# Substitutions in a minibinder against a DUF722 domain-containing protein

The target was a DUF722 domain-containing protein.

Target sequence: MSKRLTKAQFQYIEDELRHYHETKNEMERLRLNVITGSIYREHVDENIGGSSSGGISNQVEQRTLLLDMDQQINRMKQLISAIDKTISNLNDEEKQLIHFRYWDRSKPTWTWIAIKLNMSESTAKRKRKVIVYEVARRLGY

Starting binder sequence: PTFEELRNSPELLERFVEDVVDDFMALDAEENFRETLRFFAGTSIADEVEEILRELLVAPDEELEALEERLYRVVKAYLEQ

This is the structural model for those sequences.
């Protein structure tokens, strides 16, 4: 049983829907950086024997950065998975709604979307609300 | 929906009001504000509806149910005239 989302939660999910494709691209870039950073960290660890006091502080900073990047990747995976699963359950009309609402560069009005999809504006906005709530549910909200 | 449809279905009115409030939580709240004002334009409740909608724009989450109920009562009373 889900209760009404907070404004922050609703707006966060809409914003993540708008940036869905960018999030996928950024996730791939960060995955590459984590792999490269892991290799670099092993290289630095092999050199630690020569200068330990300054290296200890530097290692902590490097480890913290790599952990933060890994946490971001995991969050991005969870978000992408929730959106993908939500979209997979939509019919073609609802998929077009999501495309026009969040991914079309022209940012069409609700009036245009409603006409294009042969539905009322209120129906279109309600379908948008249901989709946002389903993403929220899959994220644990 | 039309005023006639809302007058004839308490369930549709409840859903309409809920959807209006939920649309104010969305990133397109300003557009929804203008559209809702247009829907009630020319009615005797237009100014009172506008007041409620302006409060919705800035309300903390715990006030949304009270504002929703207030909007429902204003519209229902208008429809029953």
């Amino acid at each position: 049983m889900s209760k009404r989302l907070t404004k922050a939660q609703f707006q966060y999910i809409e914003d993540e829907l708008r940036h869905y494709h960018e999030t996928k691209n950024e996730m791939e870039r960060l995955r590459l950086n984590v792999i490269t950073g892991s290799i670099y960290r092993e290289h630095v660890d092999e050199n630690i024997g020569g200068s330990s006091s300054g290296g200890i502080s530097n290692q902590v900073e490097q480890r913290t950065l790599l952990l933060d990047m890994d946490q971001q990747i995991n969050r991005m995976k969870q978000l992408i998975s929730a959106i993908d699963k939500t979209i997979s359950n939509l019919n073609d009309e609802e998929k077009q709604l999501i495309h026009f609402r969040y991914w079309d560069r022209s940012k069409p009005t609700w009036t245009w979307i409603a006409i294009k999809l042969n539905m009322s504006e209120s129906t279109a906005k309600r379908k948008r609300k249901v989709i946002v709530y389903e993403v929220a549910r899959r994220l644990g909200y | 929906p039309t005023f006639e449809e809302l007058r004839n279905s308490p369930e549709l009115l409840e859903r309409f009001v809920e959807d209006v409030v939920d649309d104010f939580m969305a990133l397109d709240a300003e557009e929804n504000f203008r559209e809702t004002l247009r829907f009630f334009a020319g009615t005797s409740i237009a100014d009172e509806v506008e007041e409620i909608l302006r409060e919705l724009l800035v309300a903390p989450d715990e006030e949304l149910e009270a504002l929703e109920e207030r909007l429902y009562r204003v519209v229902k009373a208008y429809l029953e005239q």

All structures and outcomes described here were computational predictions, and none was tested experimentally.

## Asp23 to Arg and Leu64 to Met

Relative to the starting design, the first parent, substituting Asp23 to Arg and Leu64 to Met was predicted to strongly disfavor complex formation. The variant could not be placed reliably on the target. Asp23 in helix 2 had formed a salt bridge with target Arg128 and lain against Lys125, whereas Leu64 in helix 5 only grazed target Arg4. Charge repulsion at position 23 was the likelier cause, although the substitutions were not separated.

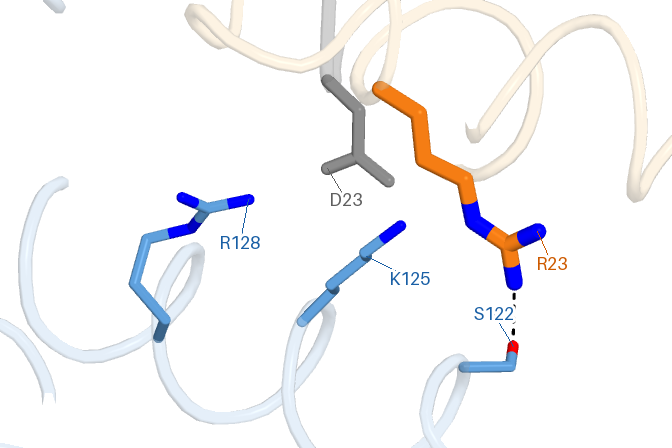
Asp23 to Arg near target Ser122, Lys125 and Arg128, with the old side chain gray, the new one orange and target residues blue. In every panel, a dashed line is a polar contact in that particular model; the text goes by what most predictions agree on, which may be fewer bonds.

## Arg15 to Leu and Glu35 to Pro

With Arg15 to Leu and Glu35 to Pro, the binder was expected to bind much as before, and the parent was kept. Leu15 in helix 2 retained packing against target Arg126 without the like-charge pairing. Pro35 in helix 3 lost a salt bridge to target Lys125 but also removed a negative charge near Glu121. Gains and losses may have cancelled.

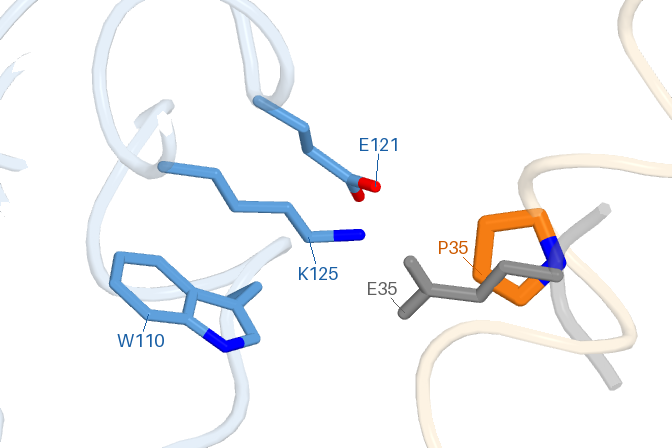
Glu35 to Pro near target Trp110, Glu121 and Lys125.

## Glu18 to Ser and Glu31 to Arg

The variant carrying Glu18 to Ser and Glu31 to Arg was predicted to bind far worse and was discarded. No dependable binding mode emerged. Glu18 in helix 2 had only brushed target Arg4 and Lys129, and Glu31 in helix 3 target Trp110, so direct contacts explained little. Making the binder less negative opposite a basic surface may have contributed.

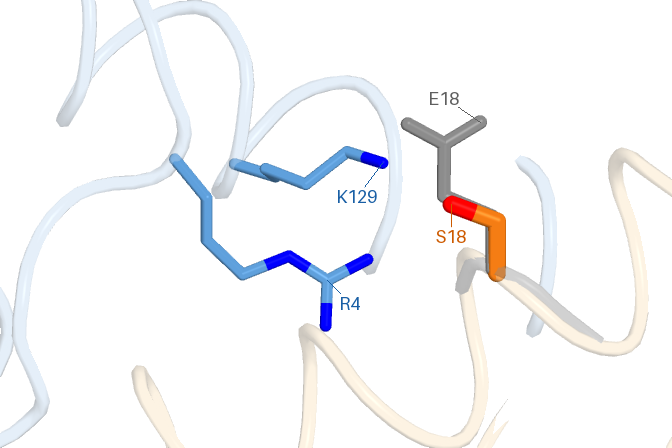
Glu18 to Ser near target Arg4 and Lys129, with the variant laid onto the parent's pose.

## Leu57 to Phe and Ala59 to Phe

On substituting Leu57 to Phe and Ala59 to Phe, predicted binding stayed put, and the parent remained. Both positions, in helix 4 and the following loop, had been marginal neighbors of target Lys7. Phe57 hydrogen-bonded to it through the backbone, while Phe59 found no lasting partner. Polar contacts shifted elsewhere, but neither aromatic ring gained a packing site on the target.

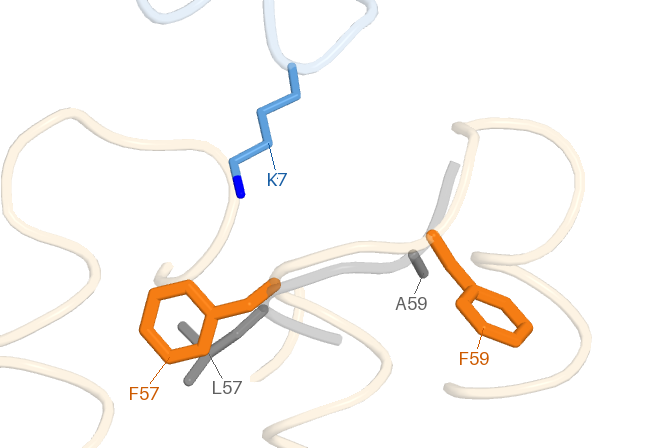
Leu57 to Phe and Ala59 to Phe near target Lys7.

## Met25 to Leu and Leu27 to Ala

Met25 to Leu with Leu27 to Ala seemed to help in the prediction, and this variant became the parent. Leu25, at the end of helix 2, lost the contact with target Thr6 but kept the packing against Arg4, Lys7 and Phe10 and the backbone hydrogen bond to Gln11. In the adjoining loop, Ala27 touched only target Gln11, giving up Glu14, Asp15 and Arg18. The smaller footprint did not explain the gain; leucine, being less flexible than methionine, may have settled more easily against Phe10.

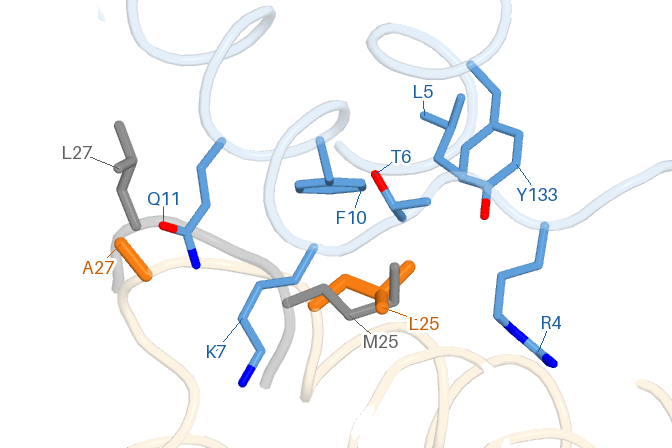
Met25 to Leu and Leu27 to Ala near target Arg4, Lys7, Phe10 and Gln11.

## Pro1 to Met and Leu64 to Tyr

Relative to the parent, Pro1 to Met and Leu64 to Tyr were predicted to favor complex formation, and both were carried forward. Pro1 had skimmed target Ser122, and its replacement made no persistent contact. Tyr64 extended the packing of leucine from target Arg4 to Lys7 as well. An aromatic ring suits the long side chains of basic residues, making tyrosine the more plausible contributor.

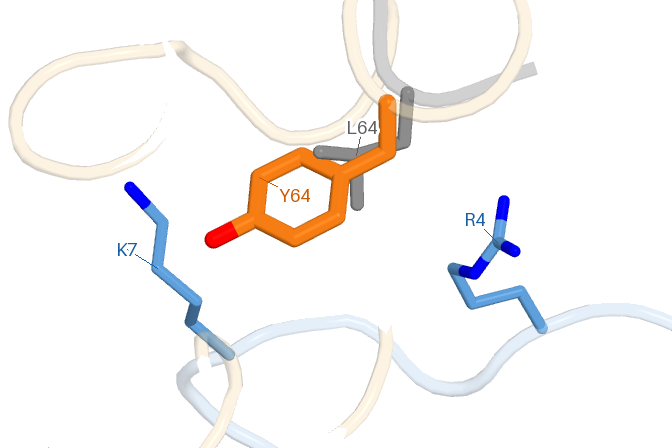
Leu64 to Tyr near target Arg4 and Lys7.

## Ala27 to Gln and Glu35 to Asp

After Ala27 to Gln and Glu35 to Asp, the binder was expected to bind more readily, and it became the new parent. Where alanine had reached only target Gln11, Gln27 also packed against Glu14 and hydrogen-bonded to Asp15, Arg18 and the Gln11 backbone, while its own backbone bonded to Glu14. An amide both donates and accepts hydrogen bonds, which suits this patch of mixed charge. Asp35 preserved the salt bridge to target Lys125 and the proximity to Glu121, so the new contacts pointed toward position 27 without isolating it.

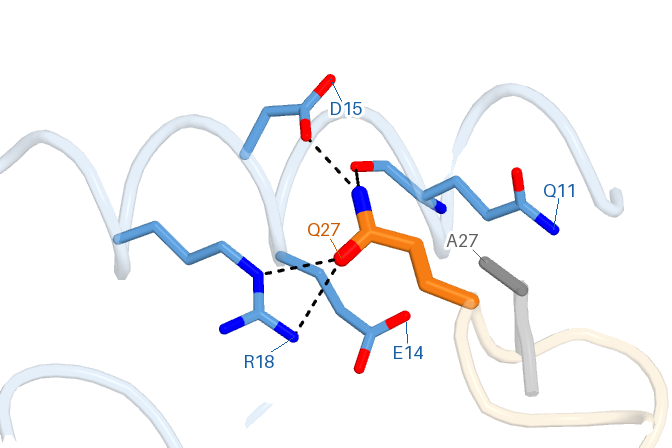
Ala27 to Gln near target Gln11, Glu14, Asp15 and Arg18.

## Leu25 to Val and Leu57 to Asn

The variant with Leu25 to Val and Leu57 to Asn bound far worse in the model and was rejected. Val25 still met target Lys7 and Phe10 but no longer reached Arg4, and the backbones of both binder residues 25 and 26 lost their hydrogen bonds to target Gln11. Short, β-branched valine probably fitted this helix end poorly. Asn57 remained peripheral to target Lys7, although it could have destabilized the binder's fold.

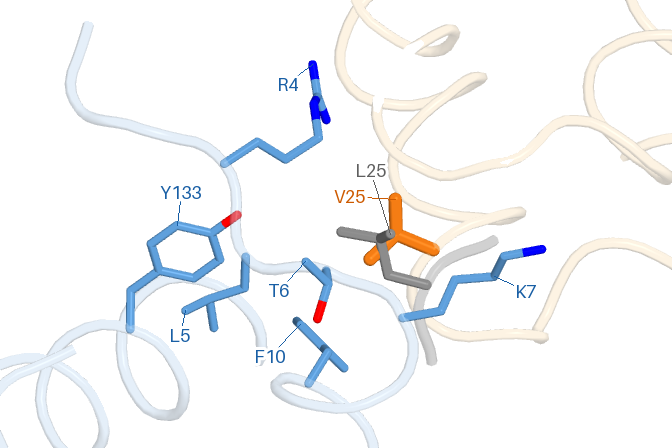
Leu25 to Val near target Arg4, Lys7 and Phe10.

## Arg15 to His and Glu18 to Arg

With Arg15 to His and Glu18 to Arg, computed binding was essentially level, and the parent stood. His15 exchanged target Arg126 for packing against target Met1. Arg18 of the binder hydrogen-bonded to the target's Ser2 backbone and lay against Arg4, but brought positive charge near Arg4 and Lys129. An acid at position 18 therefore appeared dispensable.

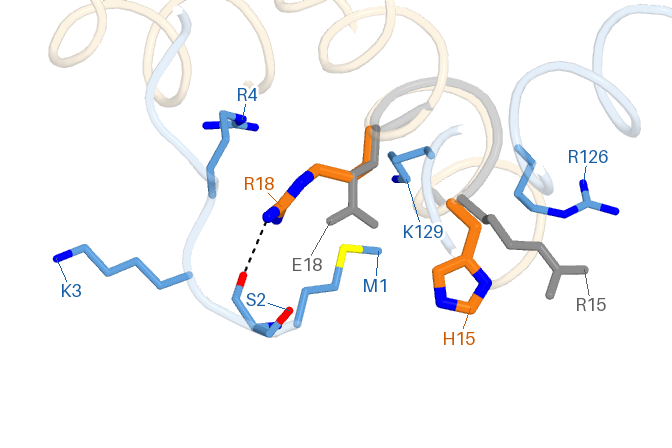
Glu18 to Arg and Arg15 to His near target Met1, Ser2, Arg4, Arg126 and Lys129.

## Gln27 to Leu and Glu65 to Lys

Gln27 to Leu with Glu65 to Lys made little predicted difference and was not adopted. Leu27 gave up the side-chain hydrogen bonds but packed against target Gln11, Glu14 and Arg18 and kept the backbone bond to Glu14. Lys65 in helix 5 lost the salt bridge to target Arg4. Side-chain reach at position 27 may thus have mattered as much as polarity.

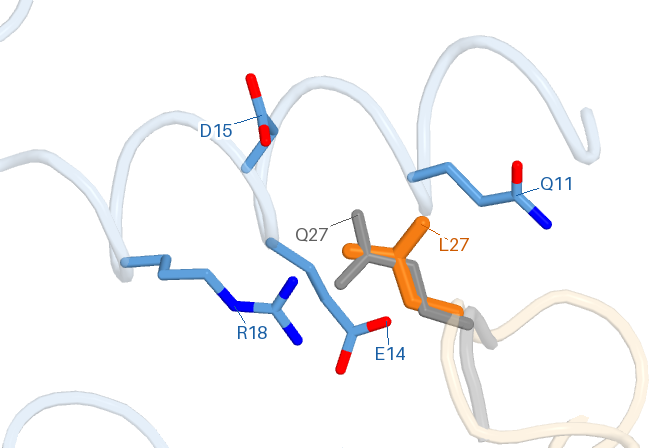
Gln27 to Leu near target Gln11, Glu14, Asp15 and Arg18.

## Leu25 to Gln and Ala26 to Ser

Relative to the parent, Leu25 to Gln and Ala26 to Ser left modelled complex formation about the same, and neither was retained. Gln25 preserved the contacts of leucine and added hydrogen bonds to target Tyr133 and the Leu5 backbone. Ser26 stayed against target Phe10, trading a backbone bond to Gln11 for bonds to Glu14 and Arg128. The cost of stripping water from these polar groups may have offset their new bonds.

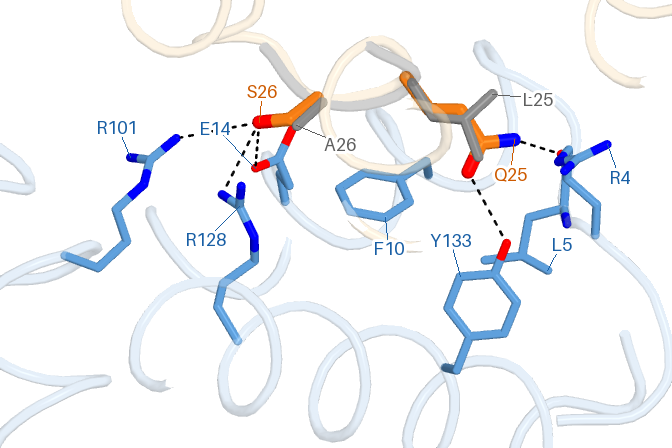
Leu25 to Gln and Ala26 to Ser near target Leu5, Phe10, Glu14, Arg128 and Tyr133.

## Asn32 to Glu and Leu56 to Ile

With Asn32 to Glu and Leu56 to Ile, the binder was expected to bind much less readily, so the parent was kept. Asn32 in helix 3 had both hydrogen-bonded to and packed against target Lys125; glutamate formed a salt bridge but lost the packing. Ile56 in helix 4 lost a faint contact with target Lys7. Binder Ala26, Asp28 and Glu31 also shed contacts with target Gln11, Arg101 and Trp110, respectively, suggesting a wider disturbance that the salt bridge could not repay.

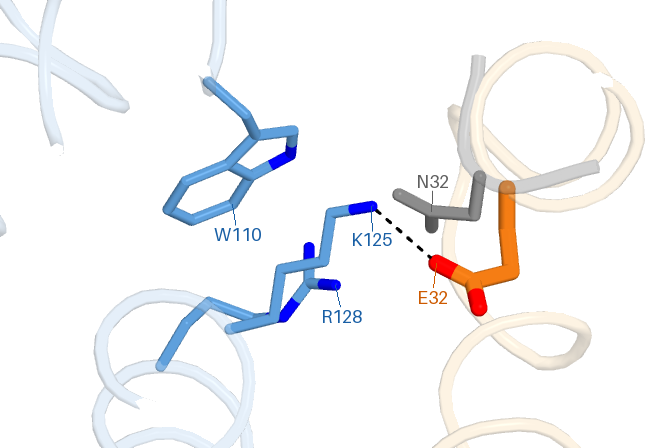
Asn32 to Glu near target Trp110, Lys125 and Arg128.

## Leu25 to Glu and Asp35 to Glu

The variant combining Leu25 to Glu and Asp35 to Glu was predicted to bind far worse and was dropped. Its position on the target was uncertain. Since earlier parents had carried Glu35, suspicion fell on Glu25. Despite nearby target Arg4 and Lys7, burying a carboxylate against Phe10 was probably costly in a way that neutral glutamine was not.

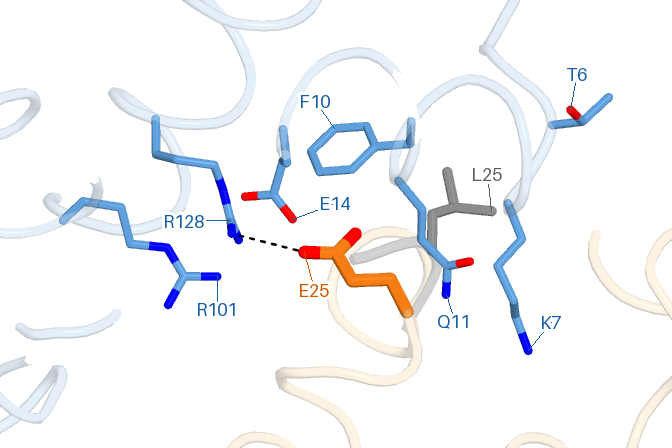
Leu25 to Glu near target Lys7, Phe10, Gln11 and Glu14.

## Leu25 to Lys and Asp35 to Asn

On substituting Leu25 to Lys and Asp35 to Asn, predicted binding fell sharply, and the parent remained. Lys25 packed against target Lys7 and Phe10 and bonded to the Leu5 backbone, but placed positive charge beside Arg4. Asn35 exchanged the salt bridge with target Lys125 for a hydrogen bond to Glu121. Because the Pro35 variant had tolerated losing that bridge, the charge at position 25 was the likelier problem.

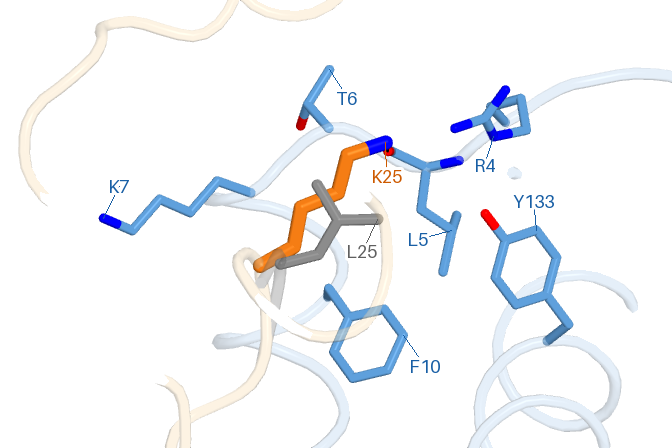
Leu25 to Lys near target Arg4, Leu5, Lys7 and Phe10.

## Leu56 to Val and Glu65 to Gly

Leu56 to Val with Glu65 to Gly seemed to do little in the prediction and was not carried forward. Val56 lost its slight contact with target Lys7, and Gly65 the salt bridge to target Arg4. That bridge again appeared expendable, perhaps because binder Asp22 and Glu68 also paired with Arg4.

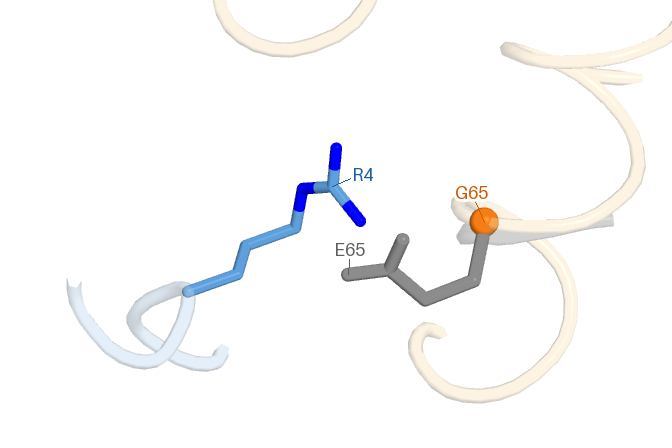
Glu65 to Gly near target Arg4.

## Asp28 to Thr and Glu31 to Asp

Relative to the parent, Asp28 to Thr and Glu31 to Asp were predicted to strongly disfavor complex formation, and were rejected. No convincing complex was obtained. Asp28, in the loop after helix 2, had formed salt bridges with target Arg101 and Arg128 and a hydrogen bond to Trp110, despite lying near Glu14. Glu31 had packed against target Trp110 and bonded to its backbone. Threonine lacks the charge and aspartate the reach, so either substitution could have been responsible.

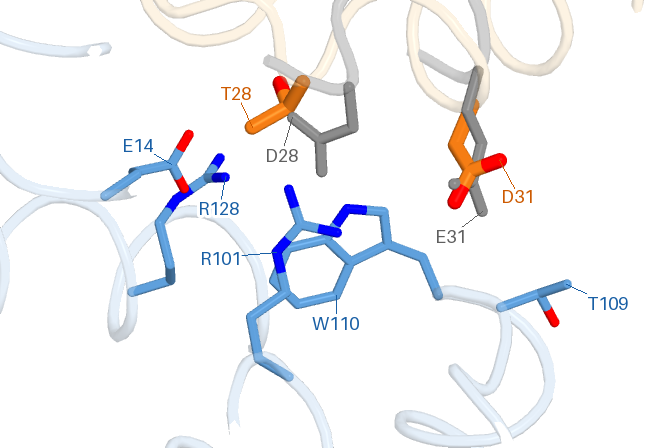
Asp28 to Thr and Glu31 to Asp near target Glu14, Arg101, Trp110 and Arg128.

## What the predictions favored

The best design carried Met1, Leu25, Gln27, Asp35 and Tyr64. It was predicted to bind far better than the starting design, with a confidently modelled interface.

Final binder sequence: MTFEELRNSPELLERFVEDVVDDFLAQDAEENFRDTLRFFAGTSIADEVEEILRELLVAPDEEYEALEERLYRVVKAYLEQ

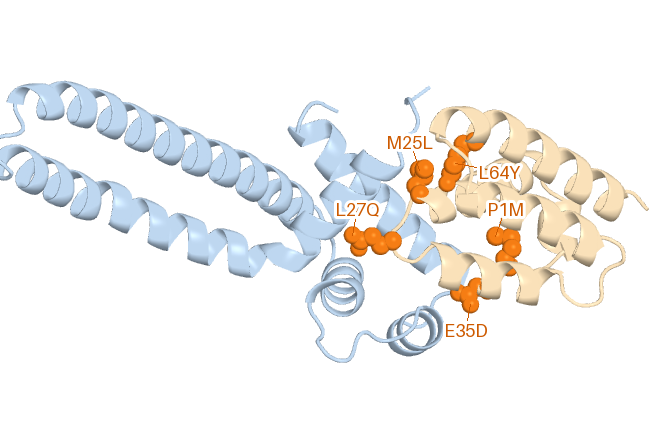
The final complex, with the target pale blue, the binder pale orange and side chains differing from the start as orange spheres.

The predictions favored an acidic binder face opposite the target's basic residues: Asp19 against Arg126 and Lys129, Asp22 against Arg4 and Lys129, Asp23 against Arg128, and Asp28 between Arg101 and Arg128. Binder Glu31 against target Trp110 and Asn32 against Lys125 also appeared worth preserving.

Binder position 25 suited an uncharged side chain, such as leucine or glutamine, long enough to span target Arg4, Lys7 and Phe10. Position 27 accommodated glutamine or leucine over target Gln11 and Glu14, and position 64 suited tyrosine against target Arg4. Positions 15, 57, 59 and 65 tolerated some substitutions without benefit.

Although paired substitutions left individual effects uncertain, the predictions argued against valine or either charge at position 25, arginine at 23 or 31, glutamate at 32, and removing the carboxylate at 28.